# Minibinder design against endoribonuclease YbeY

The target was endoribonuclease YbeY from Bacillota.

Target sequence: MQVLWTDAQDRFPLPPHLPELMVELATQVAARLSLDKDTELSLAFVDDEEIQRLNLAFRGKDAPTDVLSFANADEDDLPTPPGAPKLLGDIVISLERAHAQAALFGHSLEREVAFLLVHGLLHLAGYDHDVDNSGEMHELTESILSEAGWRR

Starting binder sequence: SEEAEYILEGLRKLAKRVKEEEEKEVTEEMIEIVERYLRGEISREEFKRLIRRVLEEHPDEVKVMAIRGGWVMRALEEIIR

Modelled complex:
Amino acid sequence: MQVLWTDAQDRFPLPPHLPELMVELATQVAARLSLDKDTELSLAFVDDEEIQRLNLAFRGKDAPTDVLSFANADEDDLPTPPGAPKLLGDIVISLERAHAQAALFGHSLEREVAFLLVHGLLHLAGYDHDVDNSGEMHELTESILSEAGWRR
Amino acid sequence: SEEAEYILEGLRKLAKRVKEEEEKEVTEEMIEIVERYLRGEISREEFKRLIRRVLEEHPDEVKVMAIRGGWVMRALEEIIR
């Protein structure tokens, strides 16, 4: 899997090591979920204002959230140049909300972002259609994080 | 051109993804400009100028589209560089 990431906000410093840790985690989790290795993931870090715009523009919901996932399989495929990897989808994380949630729950920022990333990957893999409640999704997310060496 | 045909197909699909009228109208404006270029109605220089103008006039909508646009938006930005 290729992960293309961008920092599309300027309110909170993005820790210099965090994007590479998330690329490593996404690669491990994609393999764990048996996702096609010849795919690209788009990972964006935004603030609450921008994630609210995305939520409204693409989901019709005028509200901030901590993570959005847009599975390419749920929409018409965007074209790619010959030889480019197929798009898996987009994961958008509000760094602003992740920071607030990390403080509230007593986690590091890195642990909170890792949780949101794995949760988003499960949505892209279709697990929200395969599990019958949010508690099972949360437990699966925590289990996968633990397997990848992300404790607490 | 082959590149402009990929961009047009991508913009049409991206327009279908958008729920909000403002982002849809911006995307449809870009579609019209690419169509005119492919039909030979405008030069490459006029095509670049018109696309740059759309991107400059709609910064919030363009940022949203850039995050969701994948290769399509990257290719468009490269053409107008």
């Amino acid at each position: 899997m290729q992960v293309l990431w961008t920092d599309a906000q300027d309110r909170f410093p993005l820790p210099p090591h965090l994007p590479e840790l998330m690329v490593e985690l996404a690669t491990q989790v994609a393999a764990r979920l048996s996702l096609d290795k010849d795919t690209e993931l788009s990972l964006a870090f935004v603030d609450d204002e921008e994630i609210q715009r995305l939520n409204l523009a693409f989901r019709g919901k005028d509200a901030p959230t901590d993570v959005l996932s847009f599975a390419n399989a749920d929409e018409d495929d965007l074209p790619t140049p010959p030889g480019a990897p197929k798009l898996l989808g987009d994961i958008v994380i509000s760094l602003e909300r992740a920071h607030a949630q990390a403080a509230l729950f007593g986690h590091s920022l890195e642990r909170e972002v890792a949780f949101l990333l794995v949760h988003g990957l499960l949505h892209l893999a279709g697990y929200d259609h395969d599990v019958d409640n949010s508690g099972e999704m949360h437990e699966l997310t925590e289990s996968i994080l633990s397997e990848a060496g992300w404790r607490r | 051109s082959e590149e402009a045909e990929y961009i047009l197909e991508g913009l049409r699909k991206l327009a279908k993804r958008v729920k909000e009228e403002e982002e849809k109208e911006v995307t449809e404006e870009m579609i019209e400009i690419v169509e005119r270029y492919l039909r030979g109605e405008i030069s490459r220089e006029e095509f670049k100028r018109l696309i740059r103008r759309v991107l400059e006039e709609h910064p919030d909508e363009v940022k949203v589209m850039a995050i969701r646009g994948g290769w399509v938006m990257r290719a468009l930005e490269e053409i107008i560089r």

All structures and binding effects described here were computed, and none was tested by experiment.

Variant 1. E9M, K13D and R17Q changed the binder's first helix. E9 had rested on target P79, and K13 on target D76 and L78, with a hydrogen bond to the D77 backbone. R17 had touched target F58 and L78, paired with E75, and hydrogen-bonded to N72 and the D76 backbone. Predicted affinity decreased sharply, and the starting design remained the incumbent. No reliable pose emerged. Removing two positive charges and adding a negative one beside an acidic target loop was a plausible cause.

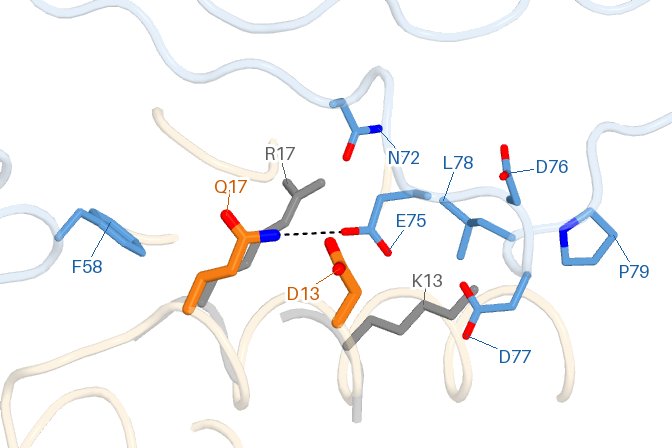
Binder changes R17Q and K13D near target F58, E75, D76 and L78, with old side chains in gray, new ones in orange and target residues in blue. Dashes in these pictures mark polar contacts in a single prediction; the text counts only contacts that most of the models share.

Variant 2. The binder received K13N, L14I and V72F. K13 had lain along target D76 to L78, L14 had grazed target L78, and V72, in the fourth helix, had met target P79. This variant was expected to be a weaker binder and was dropped. N13 kept only L78, I14 brushed target F58, and F72 found no stable partner. Binder R17 also lost two hydrogen bonds, suggesting a looser hold on the acidic loop.

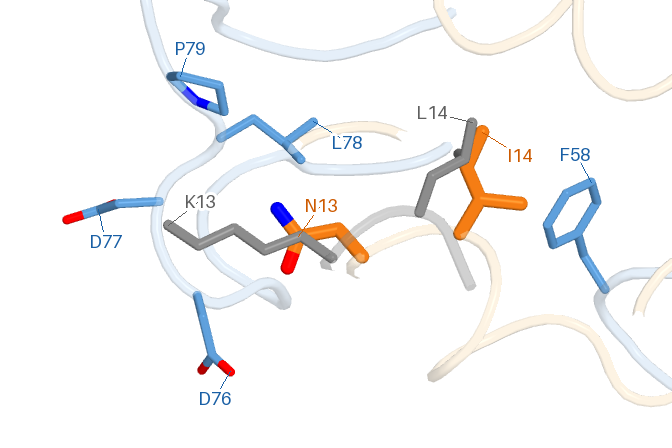
Binder changes K13N and L14I near target F58, D76, D77 and L78.

Variant 3. K16N, K63W and R68K altered three basic binder residues. K16 had paired with target D76, and K63 had contacted target A8 and E50. R68 had lain against target F58 and F70 while forming salt bridges with E75 and D90. The combination was predicted to bind far worse and was discarded. The model gave no dependable complex. Lost charge pairing or crowding by tryptophan could have contributed, but the changes could not be separated.

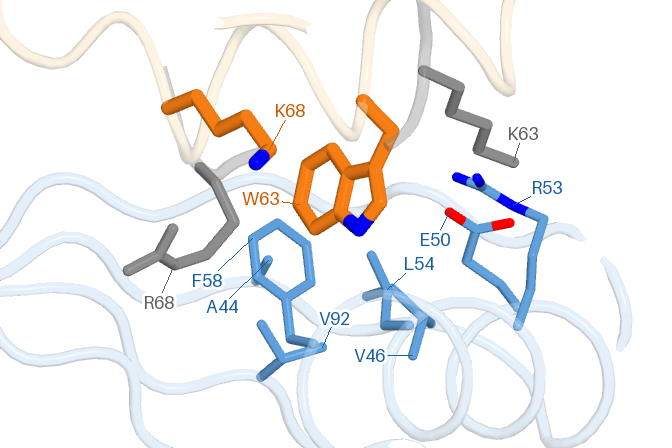
Binder changes K63W and R68K near target E50, R53, L54 and F58.

Variant 4. E9D, R17P and R74Q replaced the binder's contact with target P79, its network around target F58 and E75, and its salt bridge to target E40, respectively. They were expected to reduce affinity, so the incumbent stayed. D9 scarcely reached P79, P17 retained only F58, and Q74 made no lasting contact. Proline cannot reproduce arginine's polar bonds and tends to disrupt helices, which may explain part of the loss.

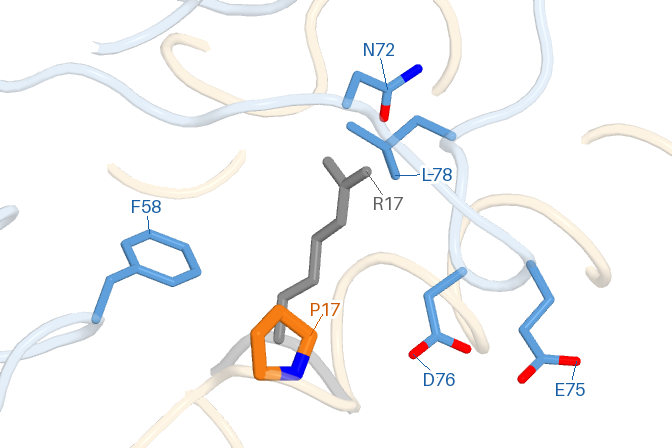
Binder change R17P near target F58, N72, E75, D76 and L78.

Variant 5. E23V, D60E and W71Q were made together in the binder. E23 had touched target A57, D60 had paired with target R53, and W71 had covered target T80 and P81. Predicted affinity decreased, and none was kept. V23 only skimmed R53, while Q71 hydrogen-bonded to target E40. E60 lost the salt bridge and sat near target E50, where like charges probably repelled.

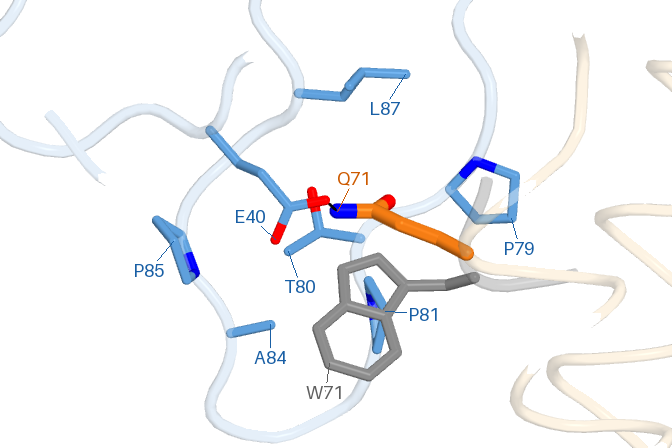
Binder change W71Q near target E40, T80 and P81.

Variant 6. R68Q alone removed the binder arginine that had touched target F58 and F70 and paired with E75 and D90. The variant was expected to be a much weaker binder and was rejected. It yielded no trustworthy pose. Neutral glutamine apparently could not replace a long, positive side chain among these aromatic and acidic residues.

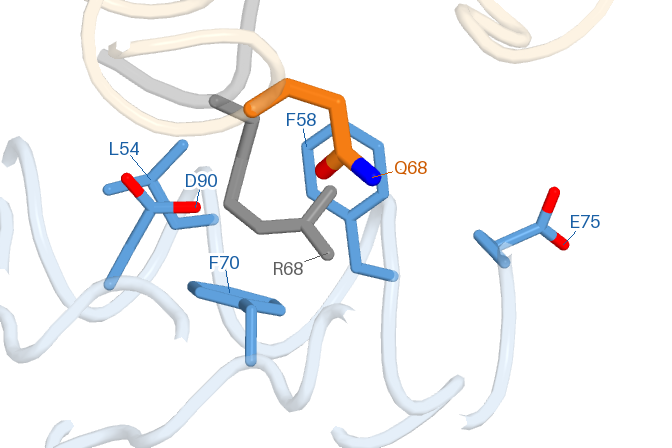
Binder change R68Q near target F58, F70, E75 and D90.

Variant 7. E20L changed a binder loop residue that had rested against target L56 and A57. It was predicted to bind much worse and was not retained. No convincing complex formed in the model. The old contacts did not explain this, since leucine would ordinarily suit such nonpolar neighbors.

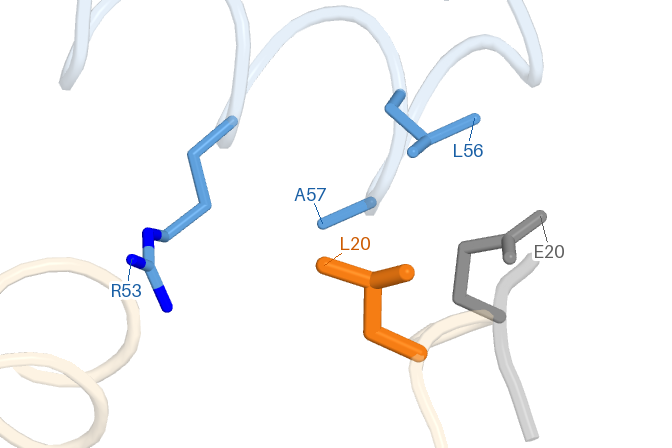
Binder change E20L near target R53, L56 and A57.

Variant 8. W71R replaced the binder tryptophan lying on target T80 and P81. The change was expected to enhance affinity, and this variant became the incumbent. R71 formed a salt bridge with target E40 and a hydrogen bond to the P85 backbone, while binder R74 gave up its own bridge to E40. Arginine's reach and charge probably let it serve both sites at once.

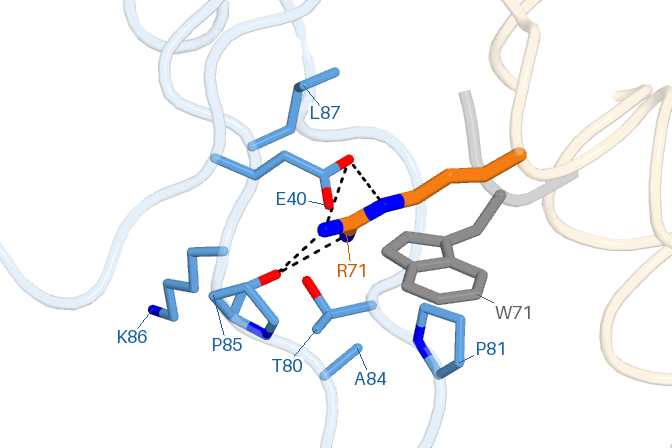
Binder change W71R near target E40, T80, P81 and P85.

Variant 9. G10D, I67L and R68Q were added to the new incumbent. Binder G10 had lightly touched target L78 and P79, I67 had met target L54, and R68 had occupied its aromatic and acidic site. Predicted affinity decreased steeply, and the variant was set aside. Its pose was unreliable. R68Q had done as much alone in variant 6, so little could be inferred about the other changes.

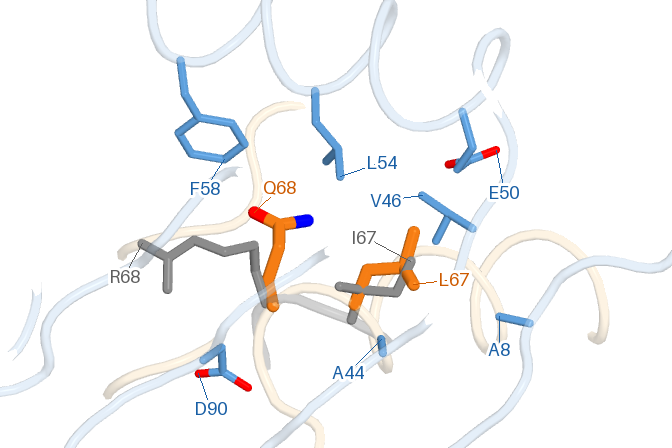
Binder changes I67L and R68Q near target L54, F58 and D90.

Variant 10. R71Q replaced the binder arginine bonded to target E40 and the P85 backbone. It was expected to reduce affinity greatly, so R71 stayed. Q71 still hydrogen-bonded to E40 but missed P85. Binder R74 regained its E40 salt bridge, and binder K16 lost its bridge to target D76. A shorter, neutral hydrogen-bond donor seemed insufficient here.

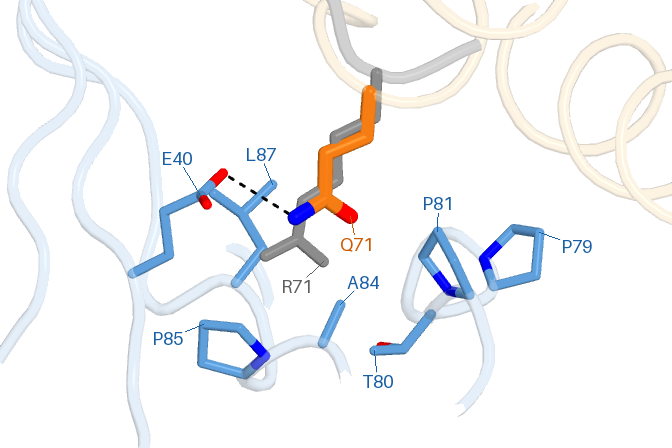
Binder change R71Q near target E40, P81 and P85.

Variant 11. V64Q put a polar group where the binder's fourth helix had pressed on target R53, L54 and F58. The result was predicted to bind far worse and was abandoned. Q64 made only a hydrogen bond to R53, and binder L14 and R17 both lost F58. Valine had probably helped seat a hydrophobic cluster around that ring.

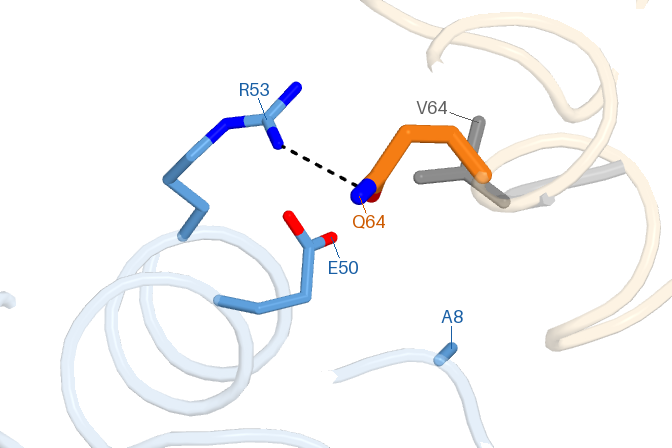
Binder change V64Q near target A8, E50 and R53, with the old binder superimposed on the new pose.

Variant 12. Y6F removed the hydroxyl from a binder ring touching target P79 and P81. Predicted affinity was essentially unchanged, and the incumbent kept Y6. F6 held both prolines and added target T80, suggesting that the hydroxyl contributed little.

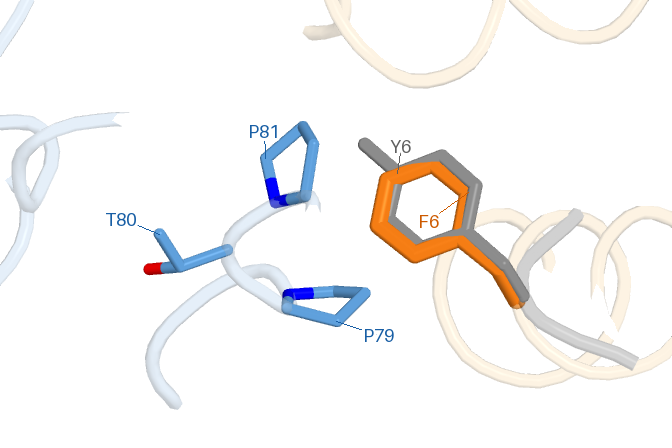
Binder change Y6F near target P79, T80 and P81.

Variant 13. E2A shortened a residue near the binder's N-terminus that had no consistent target contact. The variant was predicted to bind about as well and was not adopted. A2 also stayed clear of the target, consistent with a peripheral position.

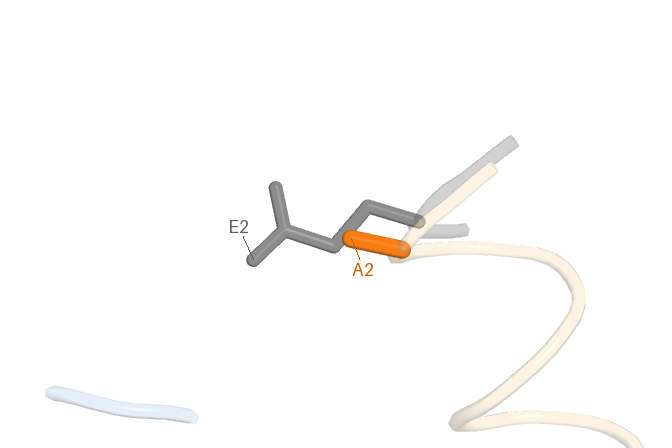
Binder change E2A, with no target residue near enough to show.

Variant 14. Y6F was combined with R17K and V72I. Binder Y6 had touched target P79 and P81, R17 had linked target F58 to the acidic loop, and V72 by then lacked a stable contact. This variant was expected to be a stronger binder and became the incumbent. F6 again added target T80, and I72 reached target L78. K17 kept F58, L78 and the D76 backbone bond, but lost N72 and paired with target D74 instead of E75. Because Y6F alone had been neutral, the gain probably involved R17K, V72I or the combination.

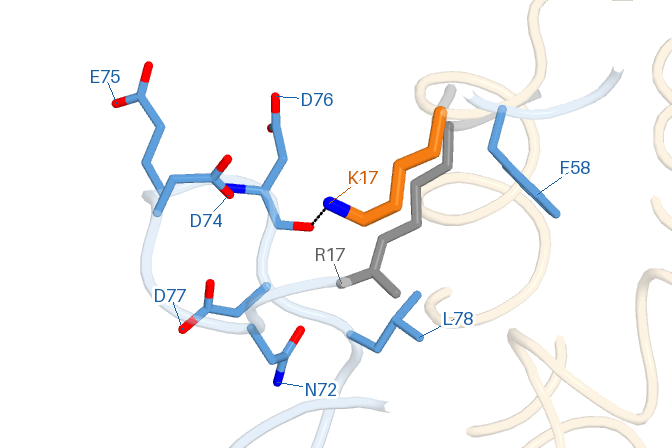
Binder change R17K near target F58, D74, E75, D76 and L78.

Variant 15. L14M changed a binder side chain resting on target F58. It was expected to leave affinity much the same, and L14 was retained. M14 touched both F58 and target L78, so either hydrophobic residue appeared adequate.

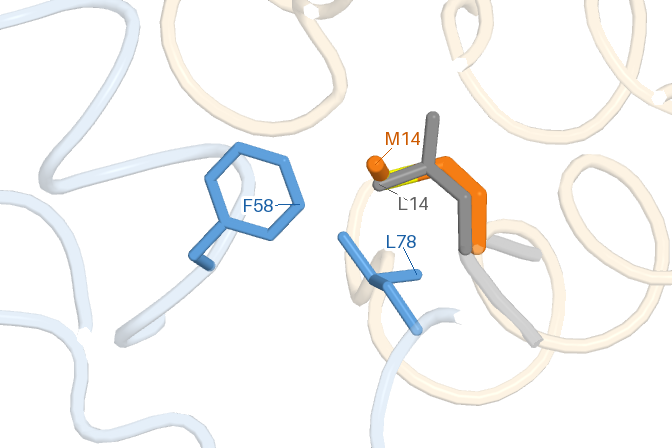
Binder change L14M near target F58 and L78.

Variant 16. R68T shortened the binder residue that still lay on target F58 and F70 and paired with D90. Predicted affinity decreased, and the incumbent stood. T68 preserved both aromatic contacts but lost the salt bridge. That retained packing may explain why the penalty was milder than with glutamine, although the backgrounds differed.

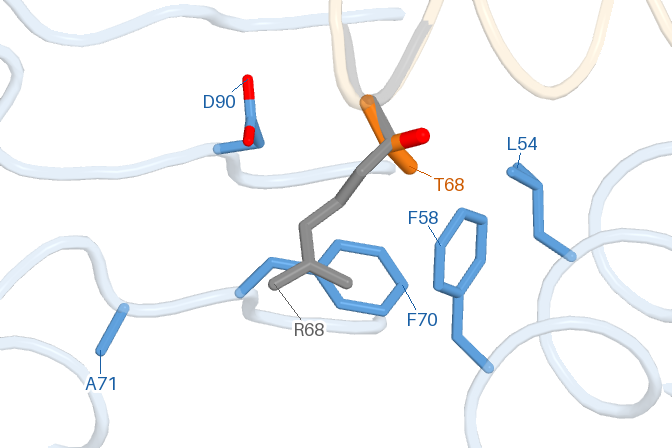
Binder change R68T near target F58, F70 and D90.

Variant 17. The binder received K19T, D60L and I72T. K19 had touched target F58 and R59 and made a backbone hydrogen bond with A57. D60 had paired with target R53, and I72 had met target L78. The variant was expected to be a far weaker binder and was discarded. The pose shifted, T19 and T72 lost steady contact, and L60 touched R53 without pairing charges. Binder L14 and K17 also left F58, so the loss probably reflected broad disruption.

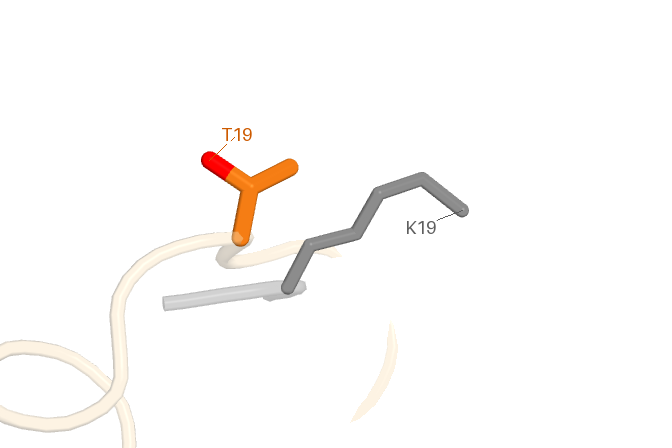
Binder change K19T, with the old binder superimposed on the new pose and no target residue near enough to show.

Variant 18. I31A trimmed a residue in the binder's second helix that had no persistent target contact. It was predicted to bind better and became the incumbent. A31 made no steady contact either. Elsewhere, binder E2 reached target P82, binder E20 traded packing on target A57 for a backbone hydrogen bond, and binder I72 lost target L78. The contacts offered no clear explanation, though the binder's helices may have settled differently.

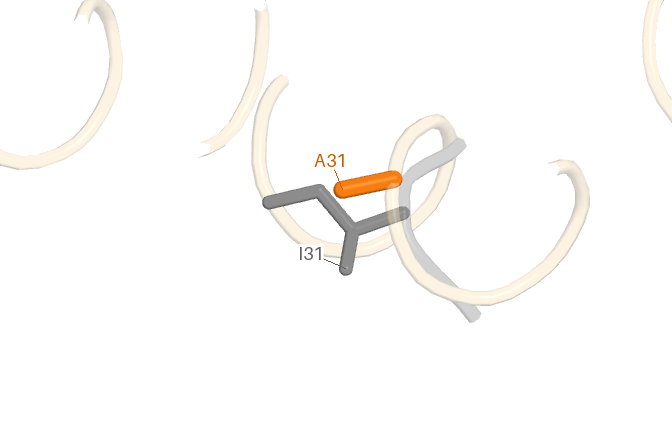
Binder change I31A, with no target residue near enough to show.

Variant 18 was the best design overall. It carried Y6F, R17K, I31A, W71R and V72I, had a confidently modeled interface, and was predicted to bind far better than the starting design.

Final binder sequence: SEEAEFILEGLRKLAKKVKEEEEKEVTEEMAEIVERYLRGEISREEFKRLIRRVLEEHPDEVKVMAIRGGRIMRALEEIIR

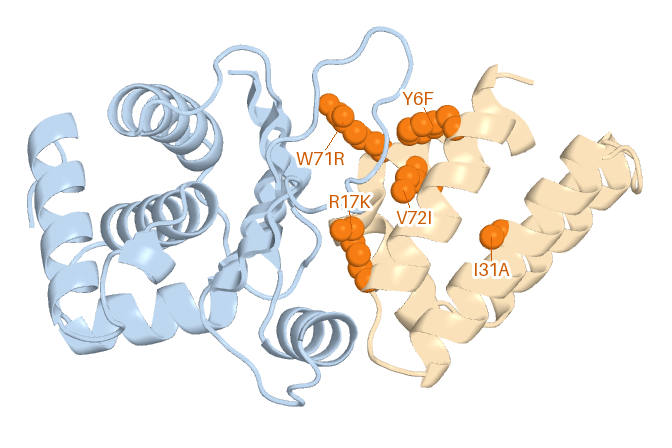
The final complex, with the target in pale blue, the binder in pale orange and side chains that differ from the start as orange spheres.

For this target, the predictions favored hydrophobic packing around its F58, flanked by positive side chains facing its acidic residues. Binder V64 and a leucine or methionine at 14 suited that core, with I67 on nearby target L54. Arginine was preferred at binder position 71, reaching target E40 and the P85 backbone. It was also preferred at 68, against target F58 and F70, although its salt bridges were absent from the final model. Either aromatic residue tried at binder position 6 served the target's P79 to P81 stretch.

With less certainty, because they changed only in combinations, the predictions favored basic residues at binder positions 13 and 17 along the target's acidic loop, and aspartate at 60 opposite target R53. They argued against glutamine at binder positions 64, 68 or 71, threonine at 68 and leucine at 20, and in favor of alanine at 31, away from the interface.